The binder, a nanobody (VHH), covered a mostly greasy patch on the phosphopantetheine-binding protein from Streptomyces, a patch built from helices and the loops beside them and edged with acidic residues. Proteins of this family carry a growing or activated chemical group on a flexible phosphopantetheine arm. All structures and all changes in binding described here were computed, and none was checked by measurement.

Both chains are numbered sequentially from the first residue shown.

Target sequence: MPLNSARFELTQVRADILSLLGEHIPVQEGVPDDEDLSARGLTSMAIVALIYSIEDHFEVEIPESQMQLRNFLTVKGITEIVLANQR

Starting nanobody sequence: EVQLQASGGGLVQAGGSLRLSCAASGSNFTFYSYAWYRQSPGKERELVAKSRGRRTYYADSVKGRFTISNDAAKNTVDLQMNSLKPEDTAVYYCNAEPGRVVRLFLGAKDVWGQGTQVTVSS

The two are predicted to dock like this:
């Protein structure tokens, strides 16, 4: 399935986000969608790295208006941002 | 935060070559774009070359003669300068520009290295 022009489905987006998060925090035992990821040790620097990975993987550009810490503290928030910025 | 140390300047005859090197230390190298600027006496500082991801950017006056290159393994950004002309005489500065995310999320600002003098004699 070509990724360059393909719209990502919610389940795949979430799975990919968890894979990217796993480079920074533990995700092996599952992560509730609304859990505060800072409680698992997600730092501001890790969020920056995660955003770069998200933009590269999903081929999206997250707008400045959505570059707020609260938008990246939960799996749900991150998933919603990706879905909203797909073509 | 990234810190920059430039080196490799010197005196060279017209037609010669020099390689400038900018060592970056501290923060994550990949969060910044790197550039070389120069300033000659009586002139404004000008962008010479910029490396942003896989894209490179050159001032018209140096195209085909200068090459900017990154080495993320060594955390260096080099400027290979060939076919040097007296007009290339200047103090050369390396610069690290924070990427959009780092700038917006962490408030990062541009970082400048110390200048290194390049003098090209006729």
């Amino acid at each position: 399935m070509p990724l360059n022009s393909a719209r990502f489905e919610l389940t795949q987006v979430r799975a990919d986000i968890l894979s990217l998060l796993g480079e920074h925090i533990p995700v092996q035992e599952g992560v509730p969608d609304d859990e505060d990821l800072s409680a698992r040790g997600l730092t501001s620097m890790a969020i920056v790295a995660l955003i770069y990975s998200i933009e590269d993987h999903f081929e999206v550009e997250i707008p400045e208006s959505q570059m707020q810490l609260r938008n990246f503290l939960t799996v749900k928030g991150i998933t919603e941002i990706v879905l909203a910025n797909q073509r | 935060e990234v810190q920059l140390q430039a080196s490799g300047g010197g005196l060279v005859q017209a037609g010669g070559s020099l390689r400038l090197s900018c060592a970056a230390s501290g923060s994550n190298f990949t969060f910044y774009s790197y550039a070389w600027y120069r300033q000659s006496p009586g002139k404004e500082r000008e962008l010479v070359a910029k490396s942003r991801g896989r894209r490179t950017y050159y001032a018209d006056s140096v195209k085909g003669r200068f090459t900017i290159s990154n080495d993320a393994a060594k955390n260096t950004v080099d400027l290979q300068m060939n076919s040097l002309k007296p007009e290339d005489t200047a103090v050369y500065y390396c610069n690290a520009e924070p990427g959009r995310v780092v700038r917006l999320f962490l408030g990062a600002k541009d970082v400048w290295g110390q200048g290194t003098q390049v003098t090209v004699s006729s």

The greasy part of the target's surface was formed by M45, I47, V48, I51 and Y52 on its helices, with M67 and L69 close by. The acidic residues were E55, E61 and E64. In the starting model, the binder met this surface mainly through CDR3. Binder residue F105 reached deepest into the greasy patch, touching I47, V48, I51, M67, Q68, L69 and F72, while binder residues V101, V102, L104 and L106 covered the ground around it. Binder residue R100 faced the acidic edge, where it formed a salt bridge with E55 and its side chain hydrogen-bonded to the backbone of I62. From CDR1, binder residue F31 lay against M45, V48, A49 and Y52.

## Variant 1: F105L

The first edit, F105L, replaced an aromatic side chain in the middle of CDR3 with a smaller, branched one. Predicted affinity rose by a large margin, and the edit was carried into the working design. L105 touched the same seven target residues as F105 had, so its own contacts do not account for the gain. Elsewhere, the binder's R100 added a salt bridge with E61 and V102 reached V48, while L106 lost M45. Leucine's smaller size may have let the loop settle more favorably.

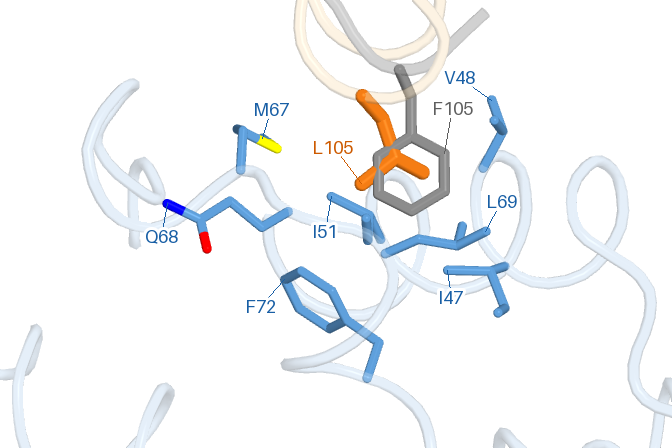
F105L seen close up, with the old side chain in gray, the new one in orange and target residues I47, V48, I51, M67, Q68, L69 and F72 in blue. These views use one predicted model apiece and draw its polar contacts as dashes; the text counts only contacts that most of the models share.

## Variant 2: R100Y

R100Y exchanged the positively charged arginine of CDR3 for a neutral aromatic residue. The variant was predicted to bind far worse, and the working design stayed as it was. R100 had bridged to both E55 and E61 and hydrogen-bonded through its side chain to the backbone of I62. The model could not place Y100 reliably. The likely reason is the lost positive charge, which tyrosine cannot supply to two glutamates.

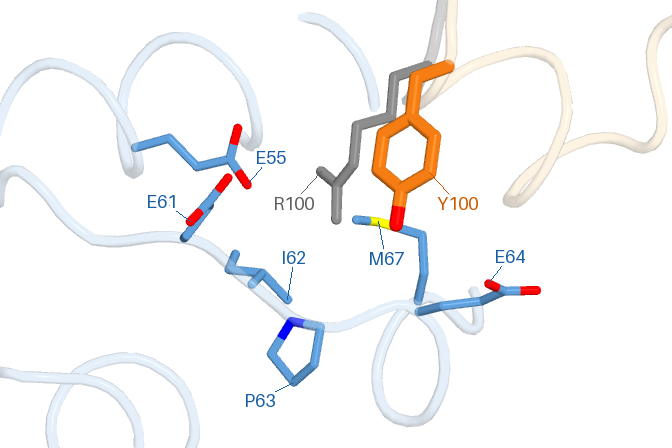
R100Y beside target residues E55, E61, I62, P63, E64 and M67.

## Variant 3: R100L

At the same binder position, R100L put in a greasy side chain without charge. By the score it was far inferior to the working design, which was kept. The salt bridges to the target's E55 and E61 could not form with leucine, and no dependable placement emerged for the new residue. A greasy side chain probably could not repay the loss of charge here.

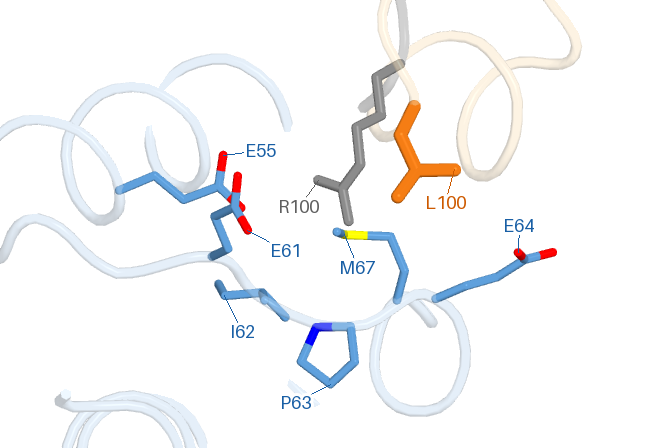
R100L beside target residues E55, E61, I62, P63, E64 and M67.

## Variant 4: R100G

R100G removed the side chain altogether. Predicted affinity fell steeply, so the edit was dropped. Everything that the arginine's side chain had offered to E55, E61 and I62 on the target went with it, and the model gave no trustworthy position for G100. Glycine has neither charge nor reach, which presumably explains much of the fall.

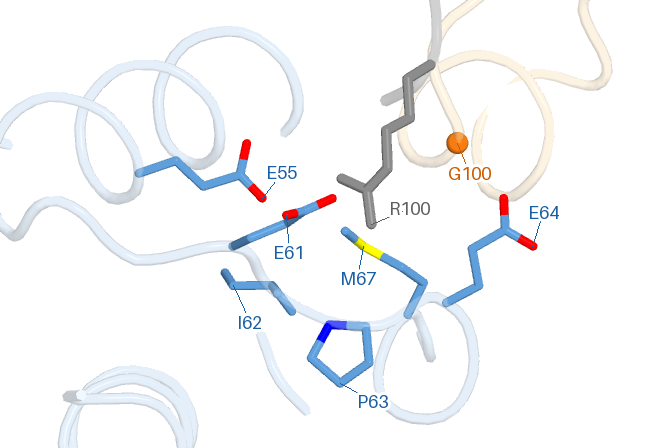
R100G beside target residues E55, E61, I62, P63, E64 and M67.

## Variant 5: L105S

L105S returned to the position of the first edit and replaced leucine with a small, polar serine. The result was a much lower predicted affinity, and L105 was retained. L105 had lain among the target's I47, V48, I51, M67, Q68, L69 and F72, a largely greasy setting. S105 had no reliable pose, plausibly because it is too small and too polar to fill that space.

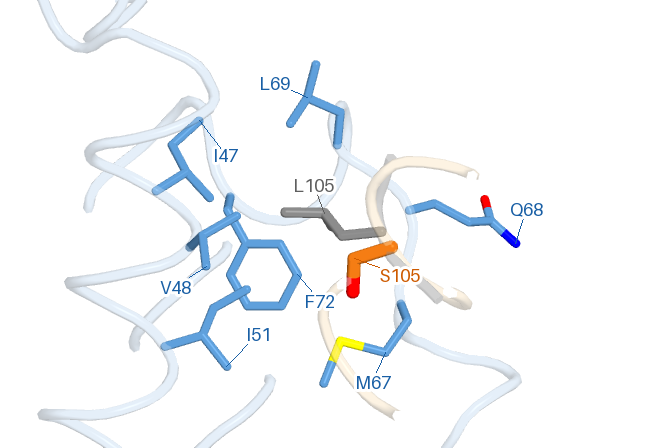
L105S laid onto the earlier design's pose, with target residues I47, V48, I51, M67, Q68, L69 and F72.

## Variant 6: L104D

L104D placed a negatively charged residue next to the one just discussed, also in CDR3. Predicted affinity was essentially unchanged, and the working design was not replaced. L104 had touched E64 and M67 on the target, and D104 still did, even though its charge matched that of E64. Some repulsion would be expected, but the prediction showed no net cost, and the contacts do not reveal what offset it.

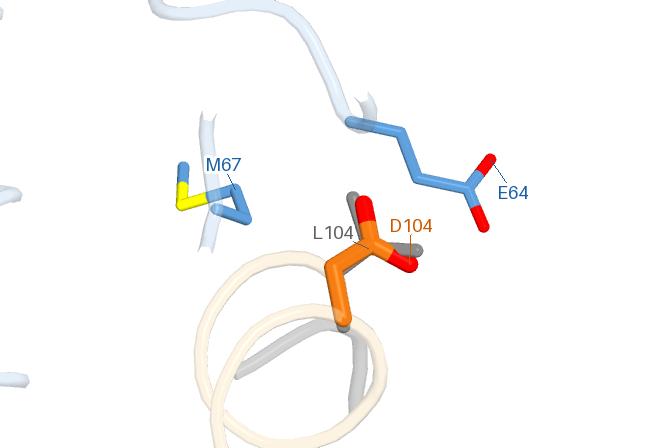
L104D beside target residues E64 and M67.

## Variant 7: R100K

R100K kept the positive charge at binder position 100 but changed the group that carried it. This variant was predicted to bind worse, by a clear but not extreme margin, and arginine stayed. K100 held the salt bridge with the target's E55 but lost the one with E61, along with the side-chain hydrogen bond to the backbone of I62. The binder's L105 also lost I47 and V48. Charge alone seems to have preserved part of the interaction, while arginine's broader, multiply bonding head group served both glutamates.

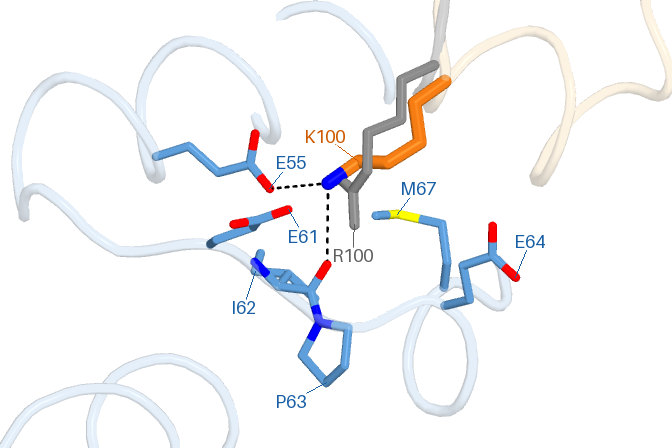
R100K beside target residues E55, E61, I62, P63, E64 and M67.

## Variant 8: R100T

R100T introduced a short, polar, uncharged side chain. Its predicted affinity was far lower than that of the working design, which again stood. Threonine can form hydrogen bonds, but it cannot form a salt bridge with E55 or E61, and the model found no settled position for it. Polarity without positive charge was apparently not enough at this acidic edge of the target.

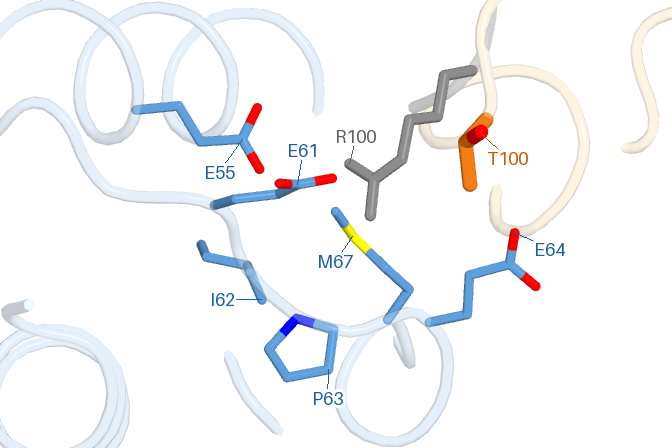
R100T beside target residues E55, E61, I62, P63, E64 and M67.

## Variant 9: L105W

L105W tested the largest aromatic side chain at binder position 105. The variant scored far below the working design, and leucine was kept. L105 had made broad contact with the target's greasy patch, whereas W105 could not be positioned with any confidence. Tryptophan is greasy enough for such surroundings, so its bulk is the more likely problem.

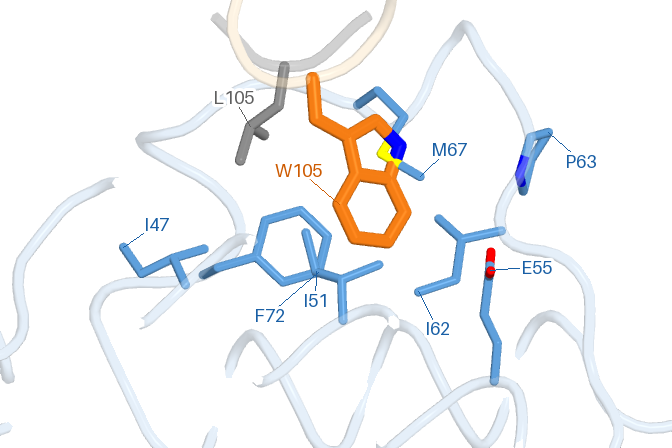
L105W laid onto the earlier design's pose, with target residues I47, I51, E55, I62, P63, M67 and F72.

## Variant 10: R100F

R100F set a purely greasy aromatic ring where the arginine had been. Predicted affinity dropped sharply, and the edit was not adopted. The salt bridges to E55 and E61 on the target had no replacement, and the predicted placement of F100 was unreliable. As with the other uncharged residues at this position, the missing positive charge is the simplest explanation.

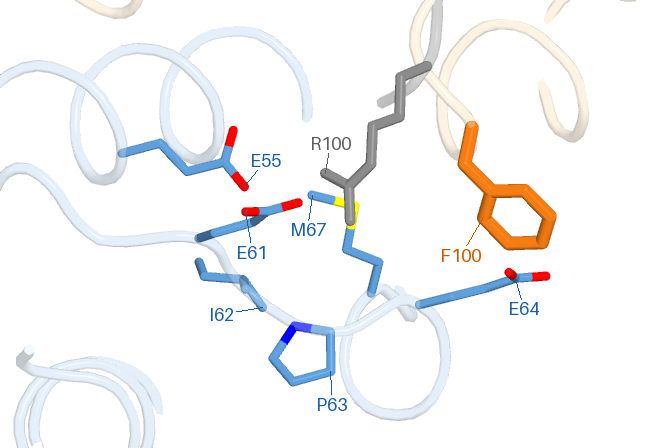
R100F beside target residues E55, E61, I62, P63, E64 and M67.

## Variant 11: S27W

S27W moved to CDR1 and turned a small polar residue into a large aromatic one. The score hardly moved, so the working design remained in place. S27 had only grazed the target's M45, and W27 covered it more fully. That extra greasy contact brought no predicted benefit, perhaps because it lay at the margin of the interface.

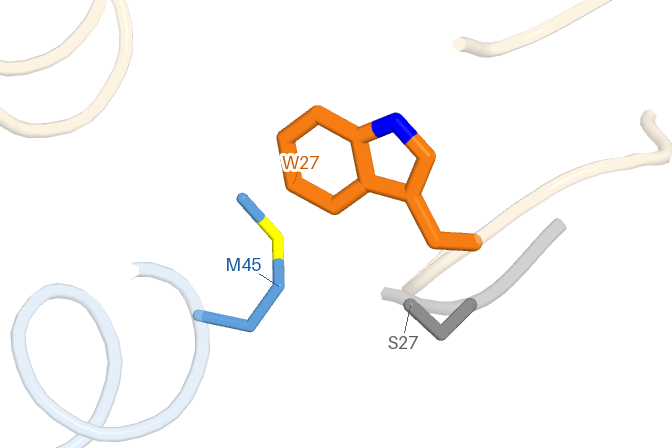
S27W beside target residue M45.

## Variant 12: S27P

S27P put a rigid proline at the same CDR1 position. Predicted affinity was again about level, and serine was retained. P27 made no steady contact with the target, while the binder's L106 regained M45. Since S27 had contributed so little, there was probably not much to lose.

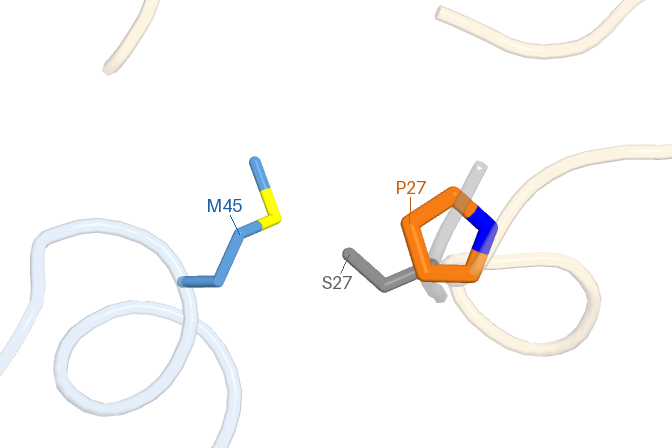
S27P beside target residue M45.

## Variant 13: V102Y

V102Y enlarged a CDR3 side chain from valine to tyrosine. The variant was predicted to bind better, and Y102 joined L105 in the working design. V102 had touched only V48 on the target; Y102 covered both M45 and V48, and its backbone hydrogen-bonded to Y52. The backbone of the binder's V101 gained a hydrogen bond to Y52 as well. The larger side chain's wider greasy contact probably helped.

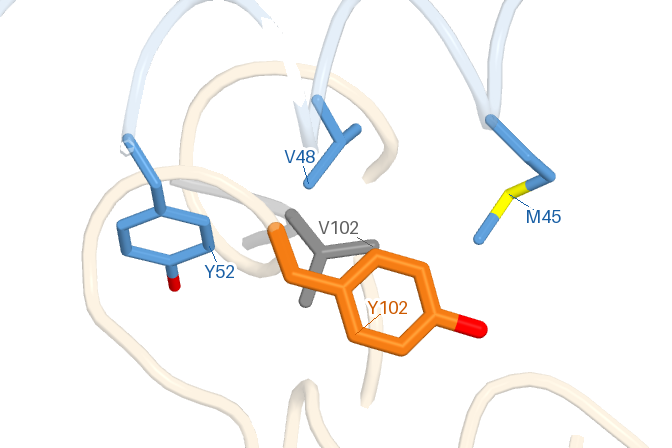
V102Y beside target residues M45, V48 and Y52.

## Variant 14: L104G

L104G stripped the side chain from binder position 104. Predicted affinity fell by a large margin, and L104 was kept. L104 had lain against E64 and M67 on the target, but G104 only skimmed M67. The backbone hydrogen bonds from the binder's V101 and Y102 to Y52 disappeared too. Glycine's lack of a side chain, together with its flexibility, may have unsettled the loop.

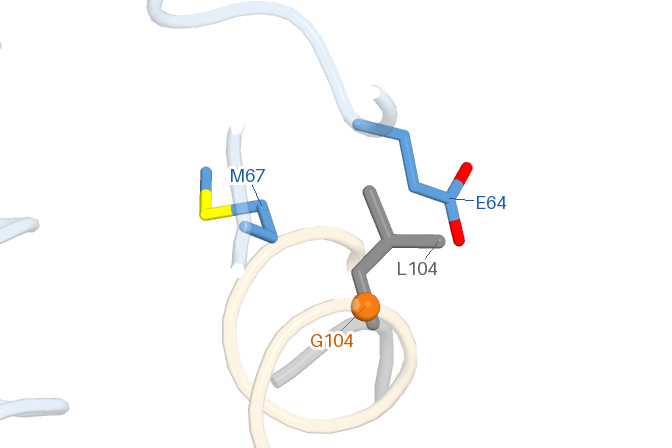
L104G beside target residues E64 and M67.

## Variant 15: G99Q

G99Q gave a long polar side chain to a CDR3 position that had none. It was far inferior by the score, and glycine stayed. Both G99 and Q99 made only marginal contact with the target's Y52, so direct contact at this position does not explain the drop. The binder's V101 and Y102 did lose their backbone hydrogen bonds to Y52, which suggests that the added bulk disturbed the loop.

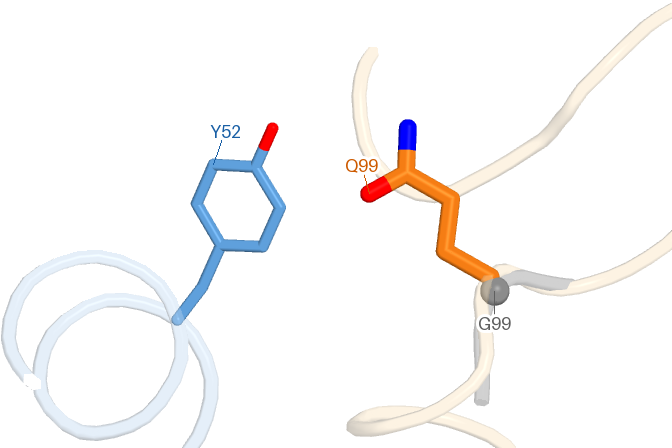
G99Q beside target residue Y52.

## Variant 16: Y102M

Y102M replaced the recently introduced tyrosine with a flexible, greasy methionine. The two were predicted to bind about equally well, and the working design kept Y102. M102 still covered the target's M45 and V48 but lost the backbone hydrogen bond to Y52. Greasy reach may therefore matter more here than an aromatic ring.

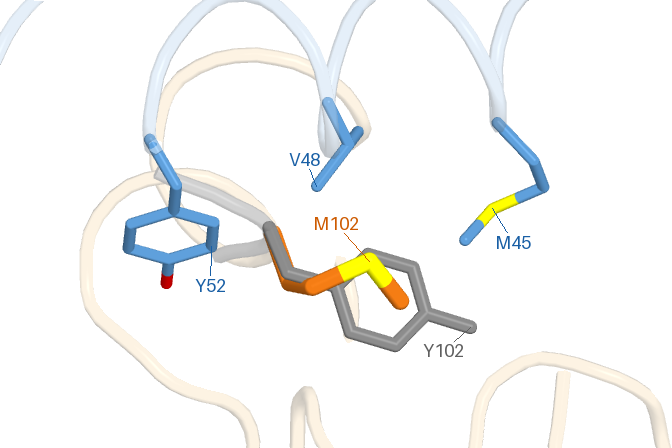
Y102M beside target residues M45, V48 and Y52.

## Variant 17: V101P

V101P exchanged a flexible-backbone residue of CDR3 for proline. Predicted affinity was higher, and P101 entered the working design. P101 kept I51 and Y52 on the target but gave up V48, M67 and the backbone hydrogen bond to Y52. Among the binder's other residues, Y102 lost its own backbone hydrogen bond to Y52 but now lay against that residue, F31 gained a backbone hydrogen bond to it, and L105 lost I47 and F72. This mixed exchange does not clearly explain the gain; proline's rigidity may have favored the bound loop.

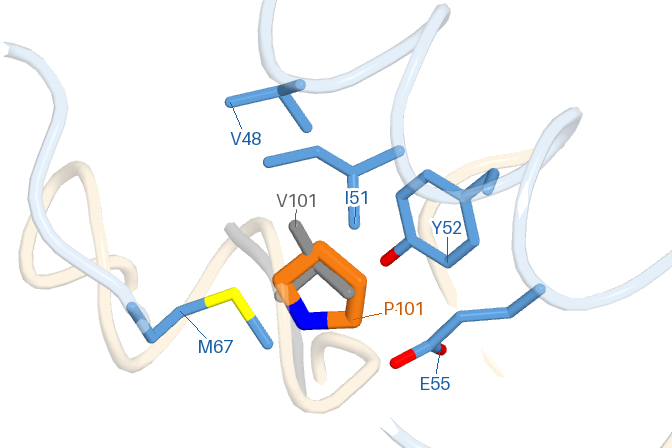
V101P beside target residues V48, I51, Y52, E55 and M67.

## Variant 18: P98E

P98E replaced a rigid, neutral residue near the start of CDR3 with a flexible, negatively charged one. The variant was predicted to bind far worse and was set aside. P98 had only brushed the target's Y52, and E98 had no dependable pose. The contacts do not explain so large a fall, and the loss of rigidity cannot be separated from the added charge.

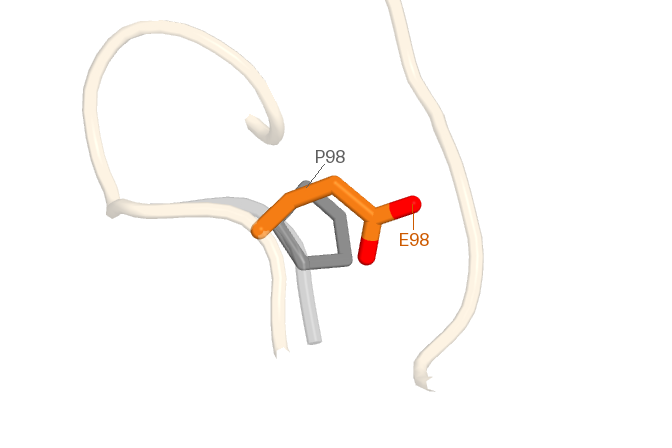
P98E, with no target residue close enough to be drawn.

## The final design and what the target favors

The best design overall was the working design left after these trials, the starting nanobody with F105L + V102Y + V101P. Its predicted affinity was far higher than that of the start.

Final nanobody sequence: EVQLQASGGGLVQAGGSLRLSCAASGSNFTFYSYAWYRQSPGKERELVAKSRGRRTYYADSVKGRFTISNDAAKNTVDLQMNSLKPEDTAVYYCNAEPGRPYRLLLGAKDVWGQGTQVTVSS

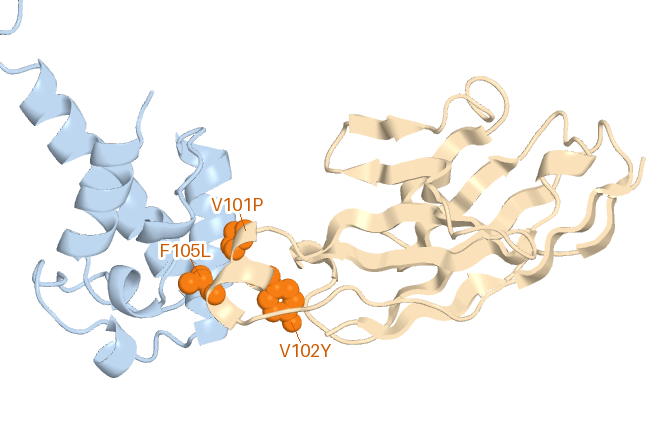
The whole final complex, with the target in pale blue, the binder in pale orange and the side chains that differ from the start as orange spheres.

The predictions favored a binder that met this target with a positive charge at its acidic edge and well-sized greasy side chains over its helices. Binder position 100 called for arginine, which bridged E55 and E61; lysine was a weaker substitute, and every uncharged residue tried was far worse. Position 105 favored leucine, which was superior to phenylalanine, while serine and tryptophan both failed badly by the score. At position 102, tyrosine improved on valine and methionine matched it, so reach across M45 and V48 seemed to count for more than aromaticity.

Position 104 needed a side chain, though not necessarily a greasy one: aspartate matched leucine, but glycine was far worse. Proline was favored at 101, for reasons the contacts leave uncertain. Positions 98 and 99 hardly touched the target through their side chains, yet P98E and G99Q were both heavily penalized, so these residues are best left alone. Position 27 offered little either way. The predictions thus advise against removing the charge at 100, overfilling or underfilling the space at 105, and altering the start of CDR3 merely because it makes few contacts.